# A nanobody against a YhcG N-terminal domain-containing protein

The target is a YhcG N-terminal domain-containing protein from unclassified Deltaproteobacteria.

Target sequence, possibly a single domain: MSDLATSPDYRAFLAELKARVRHAQLRAALSVNQEMILLYWSIGQDIRAQQAALGWGSKVIPLLAQYLRVAFPDMRGFSERNLRFMRQFAEVWPDPAIVKQLVSQLRLWG

Starting nanobody, numbered sequentially along the chain: QVQLVESGGGLVQAGASLRLSCAASGSISDYILNIMGWYRQAPGKQRELVAAISSGGGSTNYADSVKGRFTISRDRAKNMVYLQMNSLKPEDTAVYYCNFFGFRRGLPYSSWGQGTQVTVSS

All structures here are computer models, and every effect on binding is predicted from them rather than measured.

## CDR2 and the target's Phe85–Trp93 stretch

The mutant Gly56Lys scores below the starting design, which remains the running best. The binder's Gly56, in CDR2, has no stable partner. Lysine brings a positive charge near the target's Arg107, and repulsion is a plausible cost. The binder's Ile32 and Leu33 also lose touch with the target's Ile37 and Phe89, respectively.

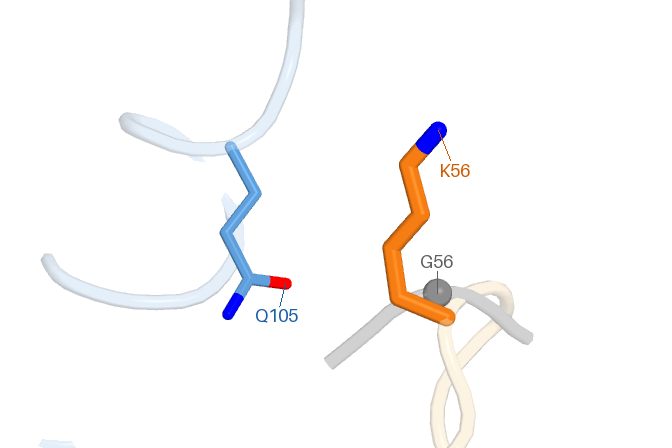
Gly56Lys near the target's Gln105, with the old side chain in gray, the new one in orange and target residues in blue. Each close-up shows one of several predicted models, with close polar atoms joined by dashes; the discussion ignores those that don't recur across predictions.

Asn61Phe is strongly disfavored by the calculation. The binder's Asn61, also in CDR2, hydrogen-bonds to the backbone of the target's Val92 and rests against Trp93. Phenylalanine is bulkier and cannot form that bond, which may be why the mutant cannot be placed reliably on the target.

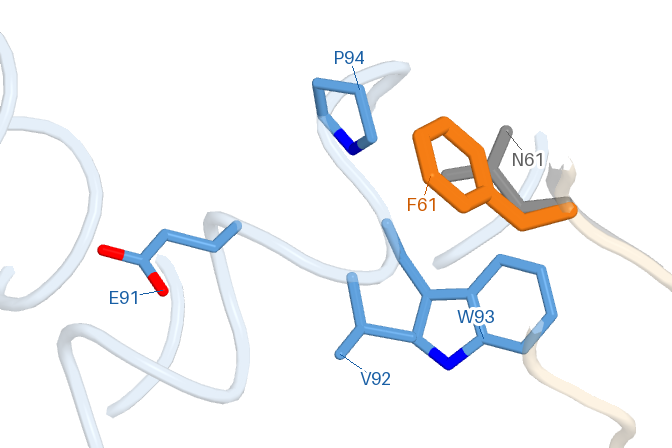
Asn61Phe overlaid on the earlier pose, with the target's Glu91, Val92, Trp93 and Pro94.

Phe101His, in CDR3, brings a large predicted loss. The binder's Phe101 lies against the target's Phe85 and Phe89, whereas the mutant has no trustworthy pose. Histidine keeps a ring but adds polar nitrogens, probably a poor match for these nonpolar neighbors.

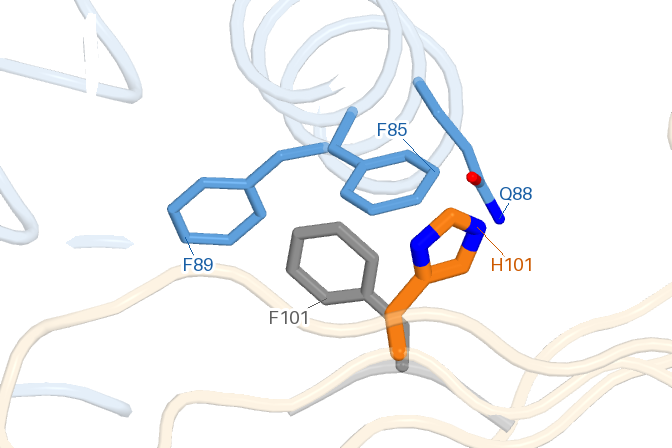
Phe101His overlaid on the earlier pose, with the target's Phe85, Gln88 and Phe89.

Ala52Gln/Ser59Arg scores far below the running best. In the binder's CDR2, Ala52 grazes the target's Val92 and Trp93, and Ser59 leans on Trp93. With both enlarged, the model finds no convincing arrangement. Crowding is a reasonable guess, but neither change can be singled out.

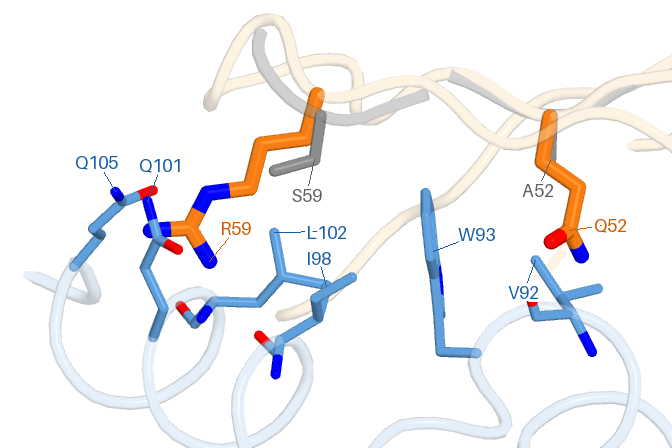
Ala52Gln/Ser59Arg overlaid on the earlier pose, with target residues including Val92, Trp93, Ile98 and Leu102.

## CDR1, CDR3 and the surface around the target's Ile37

The calculation disfavors Leu33Ala. The binder's Leu33, in CDR1, reaches a hydrophobic cluster formed by the target's Ile37, Phe89 and Leu102, while alanine only brushes the target's Leu106. Some contacts form elsewhere, but the binder's Ser110 loses its hydrogen bond to the target's Gln88. Shortening the side chain probably leaves the cluster poorly filled.

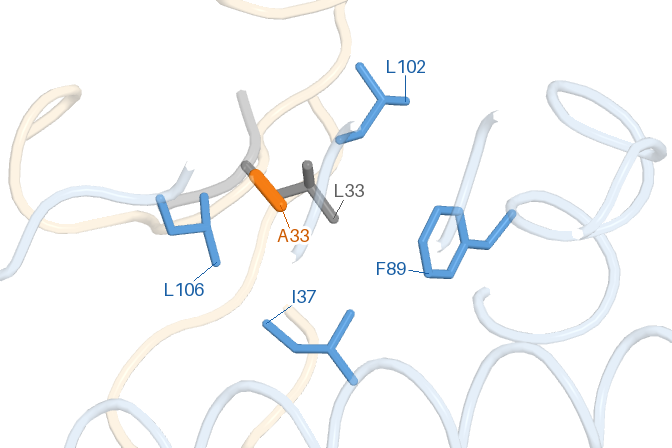
Leu33Ala with the target's Ile37, Phe89, Leu102 and Leu106.

Gly106Leu is a predicted gain and becomes the running best. The binder's Gly106, in CDR3, offers a backbone hydrogen bond to the target's Tyr40. Leucine keeps that bond and lays a side chain against the target's Asn33 and Met36. The benefit likely comes from covering more surface without giving up an existing interaction.

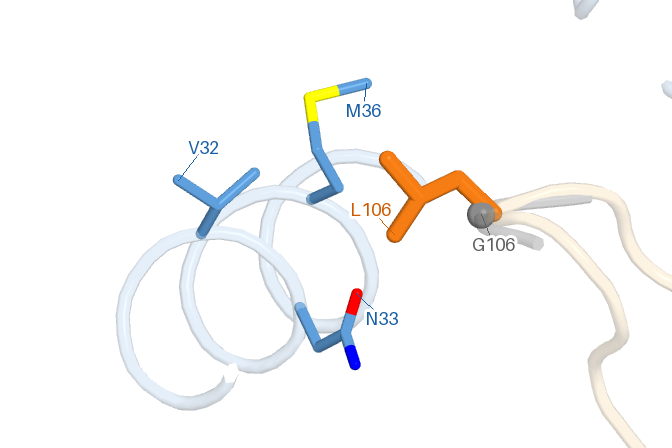
Gly106Leu with the target's Val32, Asn33 and Met36.

Phe103Ile scores below this new running best. The binder's Phe103, in CDR3, spans the target's Ile37, Tyr40 and Phe89, and the smaller isoleucine no longer reaches Phe89. Other contacts shift in both directions, and the binder's Leu33 comes away from the target's Leu102. In these surroundings, the lost reach seems to go uncompensated.

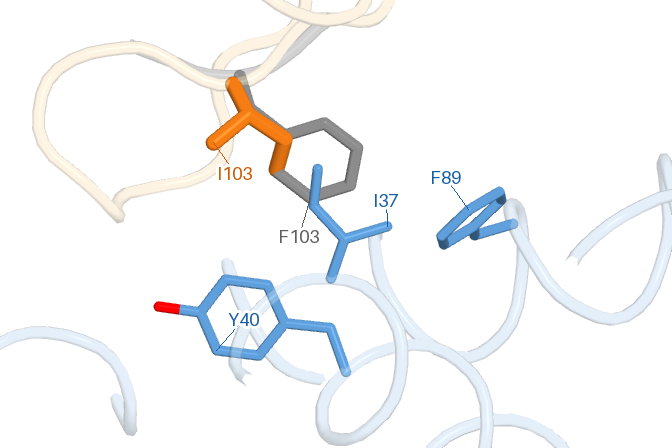
Phe103Ile with the target's Ile37, Tyr40 and Phe89.

A large predicted loss follows from Phe101Tyr/Tyr109Val, both in CDR3. The binder's Tyr101 stays against the target's Phe85 and Phe89 and hydrogen-bonds to the Phe85 backbone, but gives up contact with Gln88. Val109 loses the light touch that Tyr109 had on the same Phe85. The binder's Ile35 also leaves the target's Phe89, and its Ser110 stops bonding to Gln88. A polar group at binder position 101 may again be unwelcome, though the changes cannot be separated.

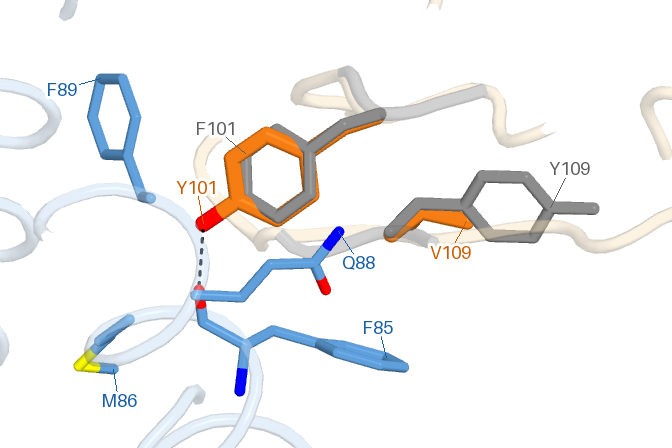
Phe101Tyr/Tyr109Val with the target's Phe85, Met86, Gln88 and Phe89.

Leu107Arg is disfavored by the calculation. The binder's Leu107, in CDR3, rests on the target's Arg76, whose long side chain offers some nonpolar surface. Arginine finds no lasting partner here, perhaps because the like charges repel. The binder's Leu106 also loses its backbone bond to the target's Tyr40, and its Ile32 and Phe103 withdraw from the target's Ile37.

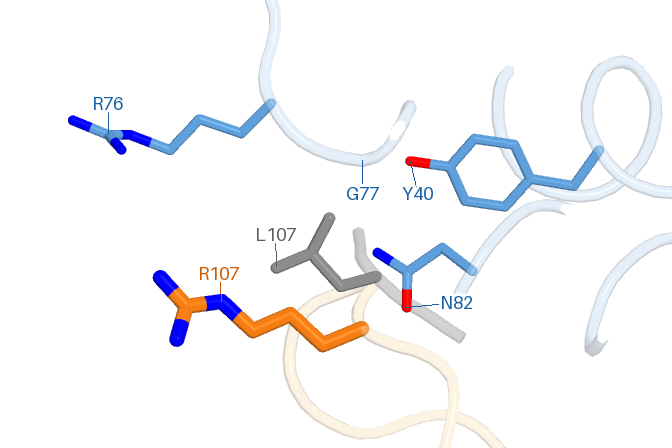
Leu107Arg with the target's Tyr40, Arg76, Gly77 and Asn82.

## Around the target's Gln88, Phe89 and Trp93

Leu33Ile/Ser110Gly falls far below the running best in score. The binder's Leu33 fits among the target's Ile37, Phe89, Leu102 and Leu106, and its Ser110, in CDR3, touches Phe85 and hydrogen-bonds to Gln88. The mutant yields no dependable pose. Isoleucine branches closer to the backbone and glycine removes a side chain, so either or both could be responsible.

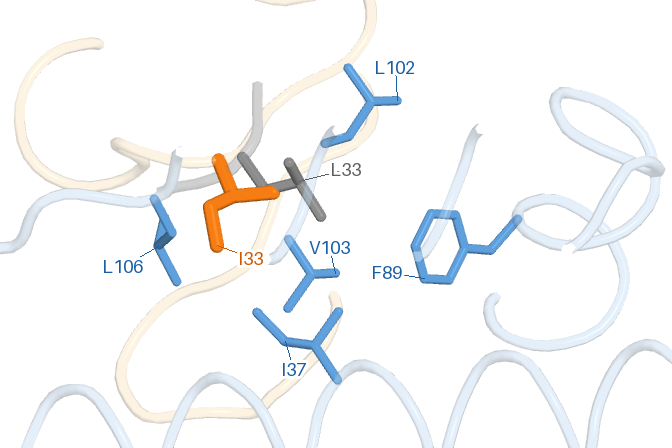
Leu33Ile overlaid on the earlier pose, with target residues including Ile37, Phe89, Leu102 and Leu106.

Ser110Arg gives a predicted loss. Like serine, the binder's arginine touches the target's Phe85 and hydrogen-bonds to Gln88, and it also lies along Gln88. Meanwhile the binder's Ile35 loses the target's Phe89 and its Phe101 loses Gln88, while other contacts appear. These exchanges do not clearly explain the outcome.

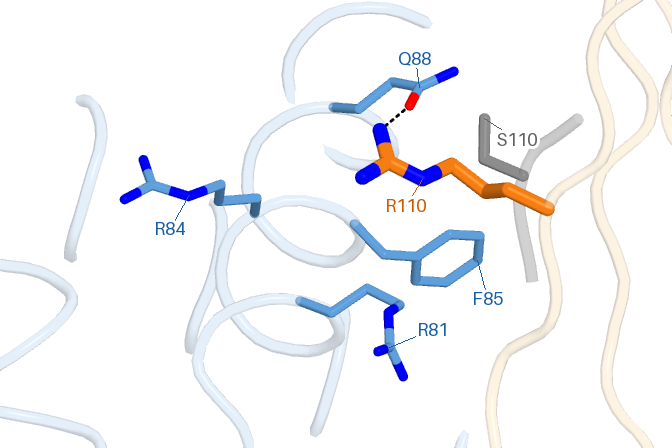
Ser110Arg with the target's Arg81, Arg84, Phe85 and Gln88.

The calculation strongly disfavors Ala52Ile. The binder's alanine just skims the target's Val92 and Trp93, and with isoleucine no reliable pose emerges. Together with the earlier mutant containing Gln52, this suggests little room for a larger side chain, polar or not. A light contact does not always signal space to fill.

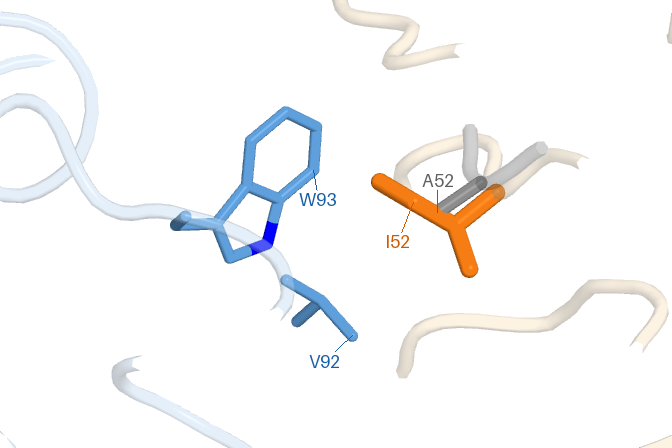
Ala52Ile with the target's Val92 and Trp93.

Ile35Leu/Phe103Ile scores above the running best and replaces it. In CDR1, the binder's Leu35 keeps isoleucine's contacts with the target's Phe89 and Trp93 and extends to Leu102, which the binder's Leu33 relinquishes. Its Ile103 again touches the target's Ile37 and Tyr40 but not Phe89. Since Phe103Ile alone was disfavored in the same background, Ile35Leu makes the difference, perhaps by fitting the hydrophobic cluster better. Leu35 is never tested alone, so whether it needs Ile103 is unknown.

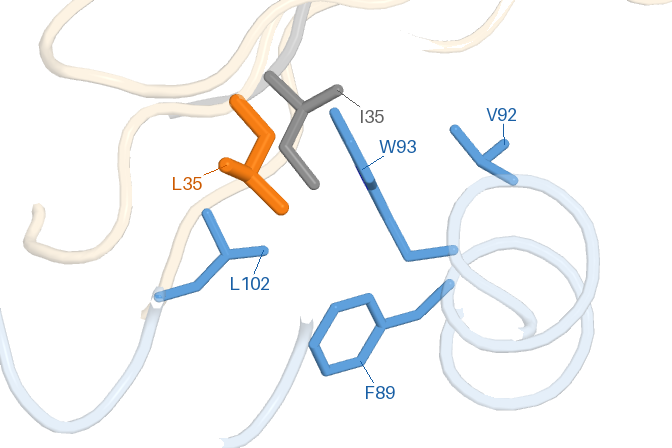
Ile35Leu with the target's Phe89, Val92, Trp93 and Leu102.

With Asn61Trp, the predicted loss is large. The binder's Asn61 still hydrogen-bonds to the backbone of the target's Val92, although it no longer rests on Trp93. The tryptophan mutant has no credible placement. As with phenylalanine, a big ring seems unable to stand in for the small amide.

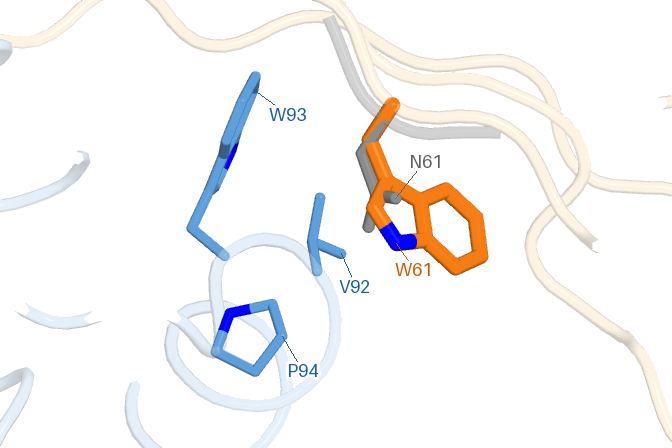
Asn61Trp overlaid on the earlier pose, with the target's Val92, Trp93 and Pro94.

## The target's Phe85 and Val92

Pro108Ile scores far below the running best. The binder's Pro108, in CDR3, nestles against the target's Tyr40, Asn82 and Phe85. Isoleucine keeps these partners, adds Met86 and makes backbone hydrogen bonds to Arg81 and Asn82, although the binder's Ile103 leaves the target's Tyr40. The contacts alone do not account for so large a loss. Proline's rigid ring may hold the loop in a useful shape.

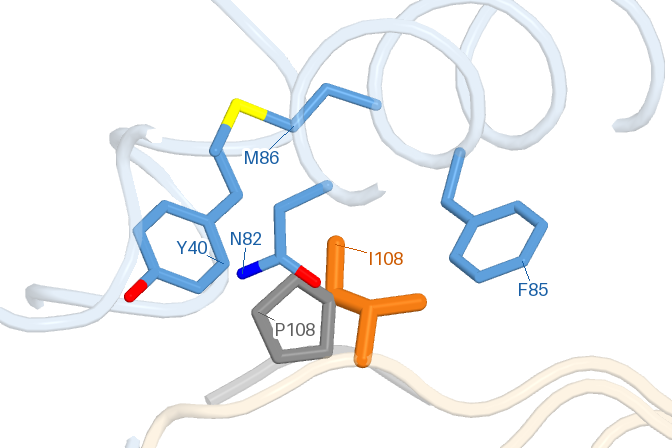
Pro108Ile with the target's Tyr40, Asn82, Phe85 and Met86.

Tyr109Phe scores about level with the running best, which stays as it is. Either ring on the binder only brushes the target's Phe85, so the tyrosine hydroxyl appears to contribute little.

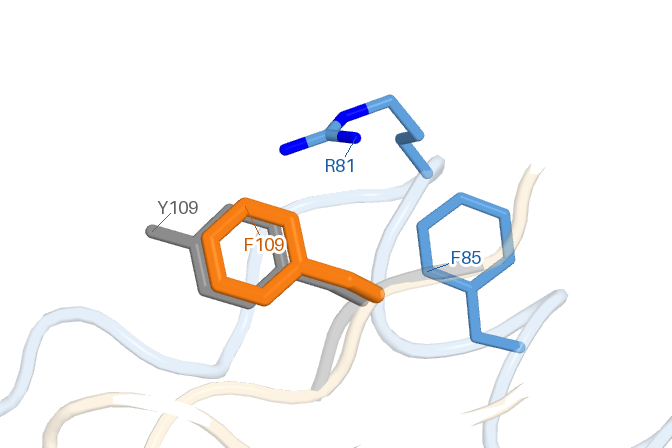
Tyr109Phe with the target's Arg81 and Phe85.

Phe101Met is favored by the calculation and is carried forward as the running best. The binder's methionine keeps the contacts with the target's Phe85 and Phe89 and adds Gln88, while its Ile103 now reaches Phe85. The binder's Leu35 loses the target's Leu102, and its Ser110 loses the bond to Gln88. Methionine is flexible and lacks the polar groups of histidine and tyrosine, so it may adapt better to this aromatic surface.

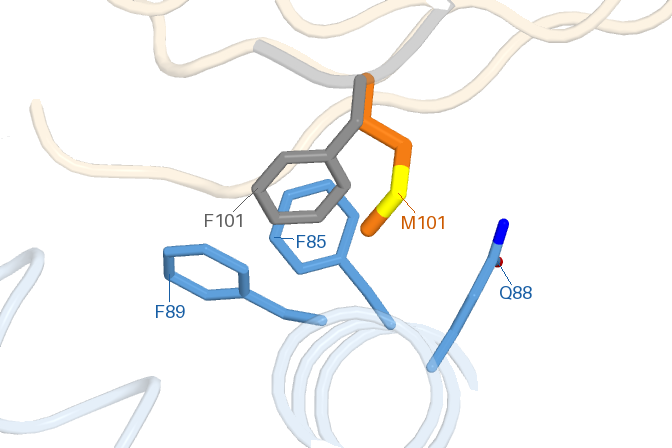
Phe101Met with the target's Phe85, Gln88 and Phe89.

Asn61Asp produces a large predicted loss. The binder shifts on the target, and in place of the hydrogen bond to the target's Val92 backbone, aspartate makes only a glancing contact with Gln105. It resembles asparagine in size but is charged and cannot donate a hydrogen bond. Across the changes at this position, the likely requirement is a compact, neutral donor.

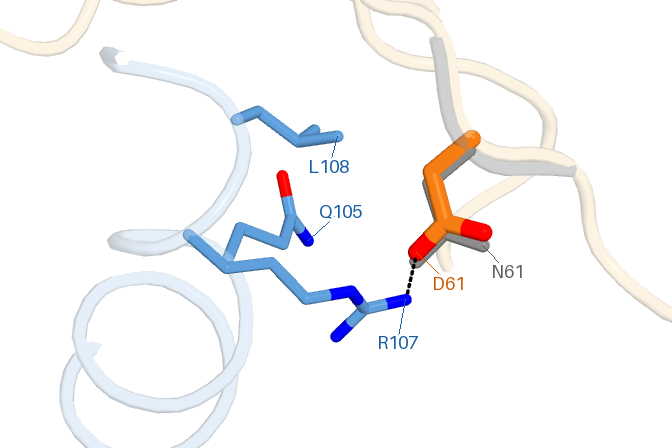
Asn61Asp with the earlier binder overlaid on the new pose, near the target's Gln105, Arg107 and Leu108.

## The whole interface

The overall best design carries Ile35Leu/Phe101Met/Phe103Ile/Gly106Leu. It scores far above the starting nanobody, and its interface is modelled with confidence.

Final sequence: QVQLVESGGGLVQAGASLRLSCAASGSISDYILNLMGWYRQAPGKQRELVAAISSGGGSTNYADSVKGRFTISRDRAKNMVYLQMNSLKPEDTAVYYCNFMGIRRLLPYSSWGQGTQVTVSS

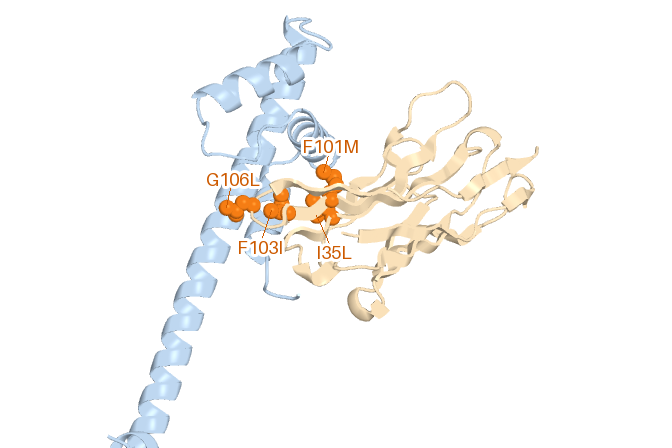
The final complex, with the target in pale blue, the binder in pale orange and the side chains that differ from the start as orange spheres.

The predictions favor nonpolar side chains over the target's Ile37, Tyr40, Phe85, Phe89 and Trp93. On the binder, that means Ile32, a full-length Leu33, Leu35 paired with Ile103, and a flexible Met101. They also favor leucine at binder position 106, which covers the target's Val32 and Asn33 while keeping a backbone bond to Tyr40. The binder's Leu107 and Pro108 are best retained, while position 109 accepts tyrosine or phenylalanine.

Among polar contacts, the predictions favor keeping the binder's Asn61 against the target's Val92 backbone. The binder's Tyr39 and Asn99 hydrogen-bond to the target's Gln88 in the final model, though neither is tested by a change.

The calculation argues against extra bulk at binder position 52, large rings or a negative charge at 61, polar rings at 101, and positive charges at 56, 107 and 110. Added contacts alone do not ensure a predicted gain, so each change has to be judged together with what it disturbs nearby.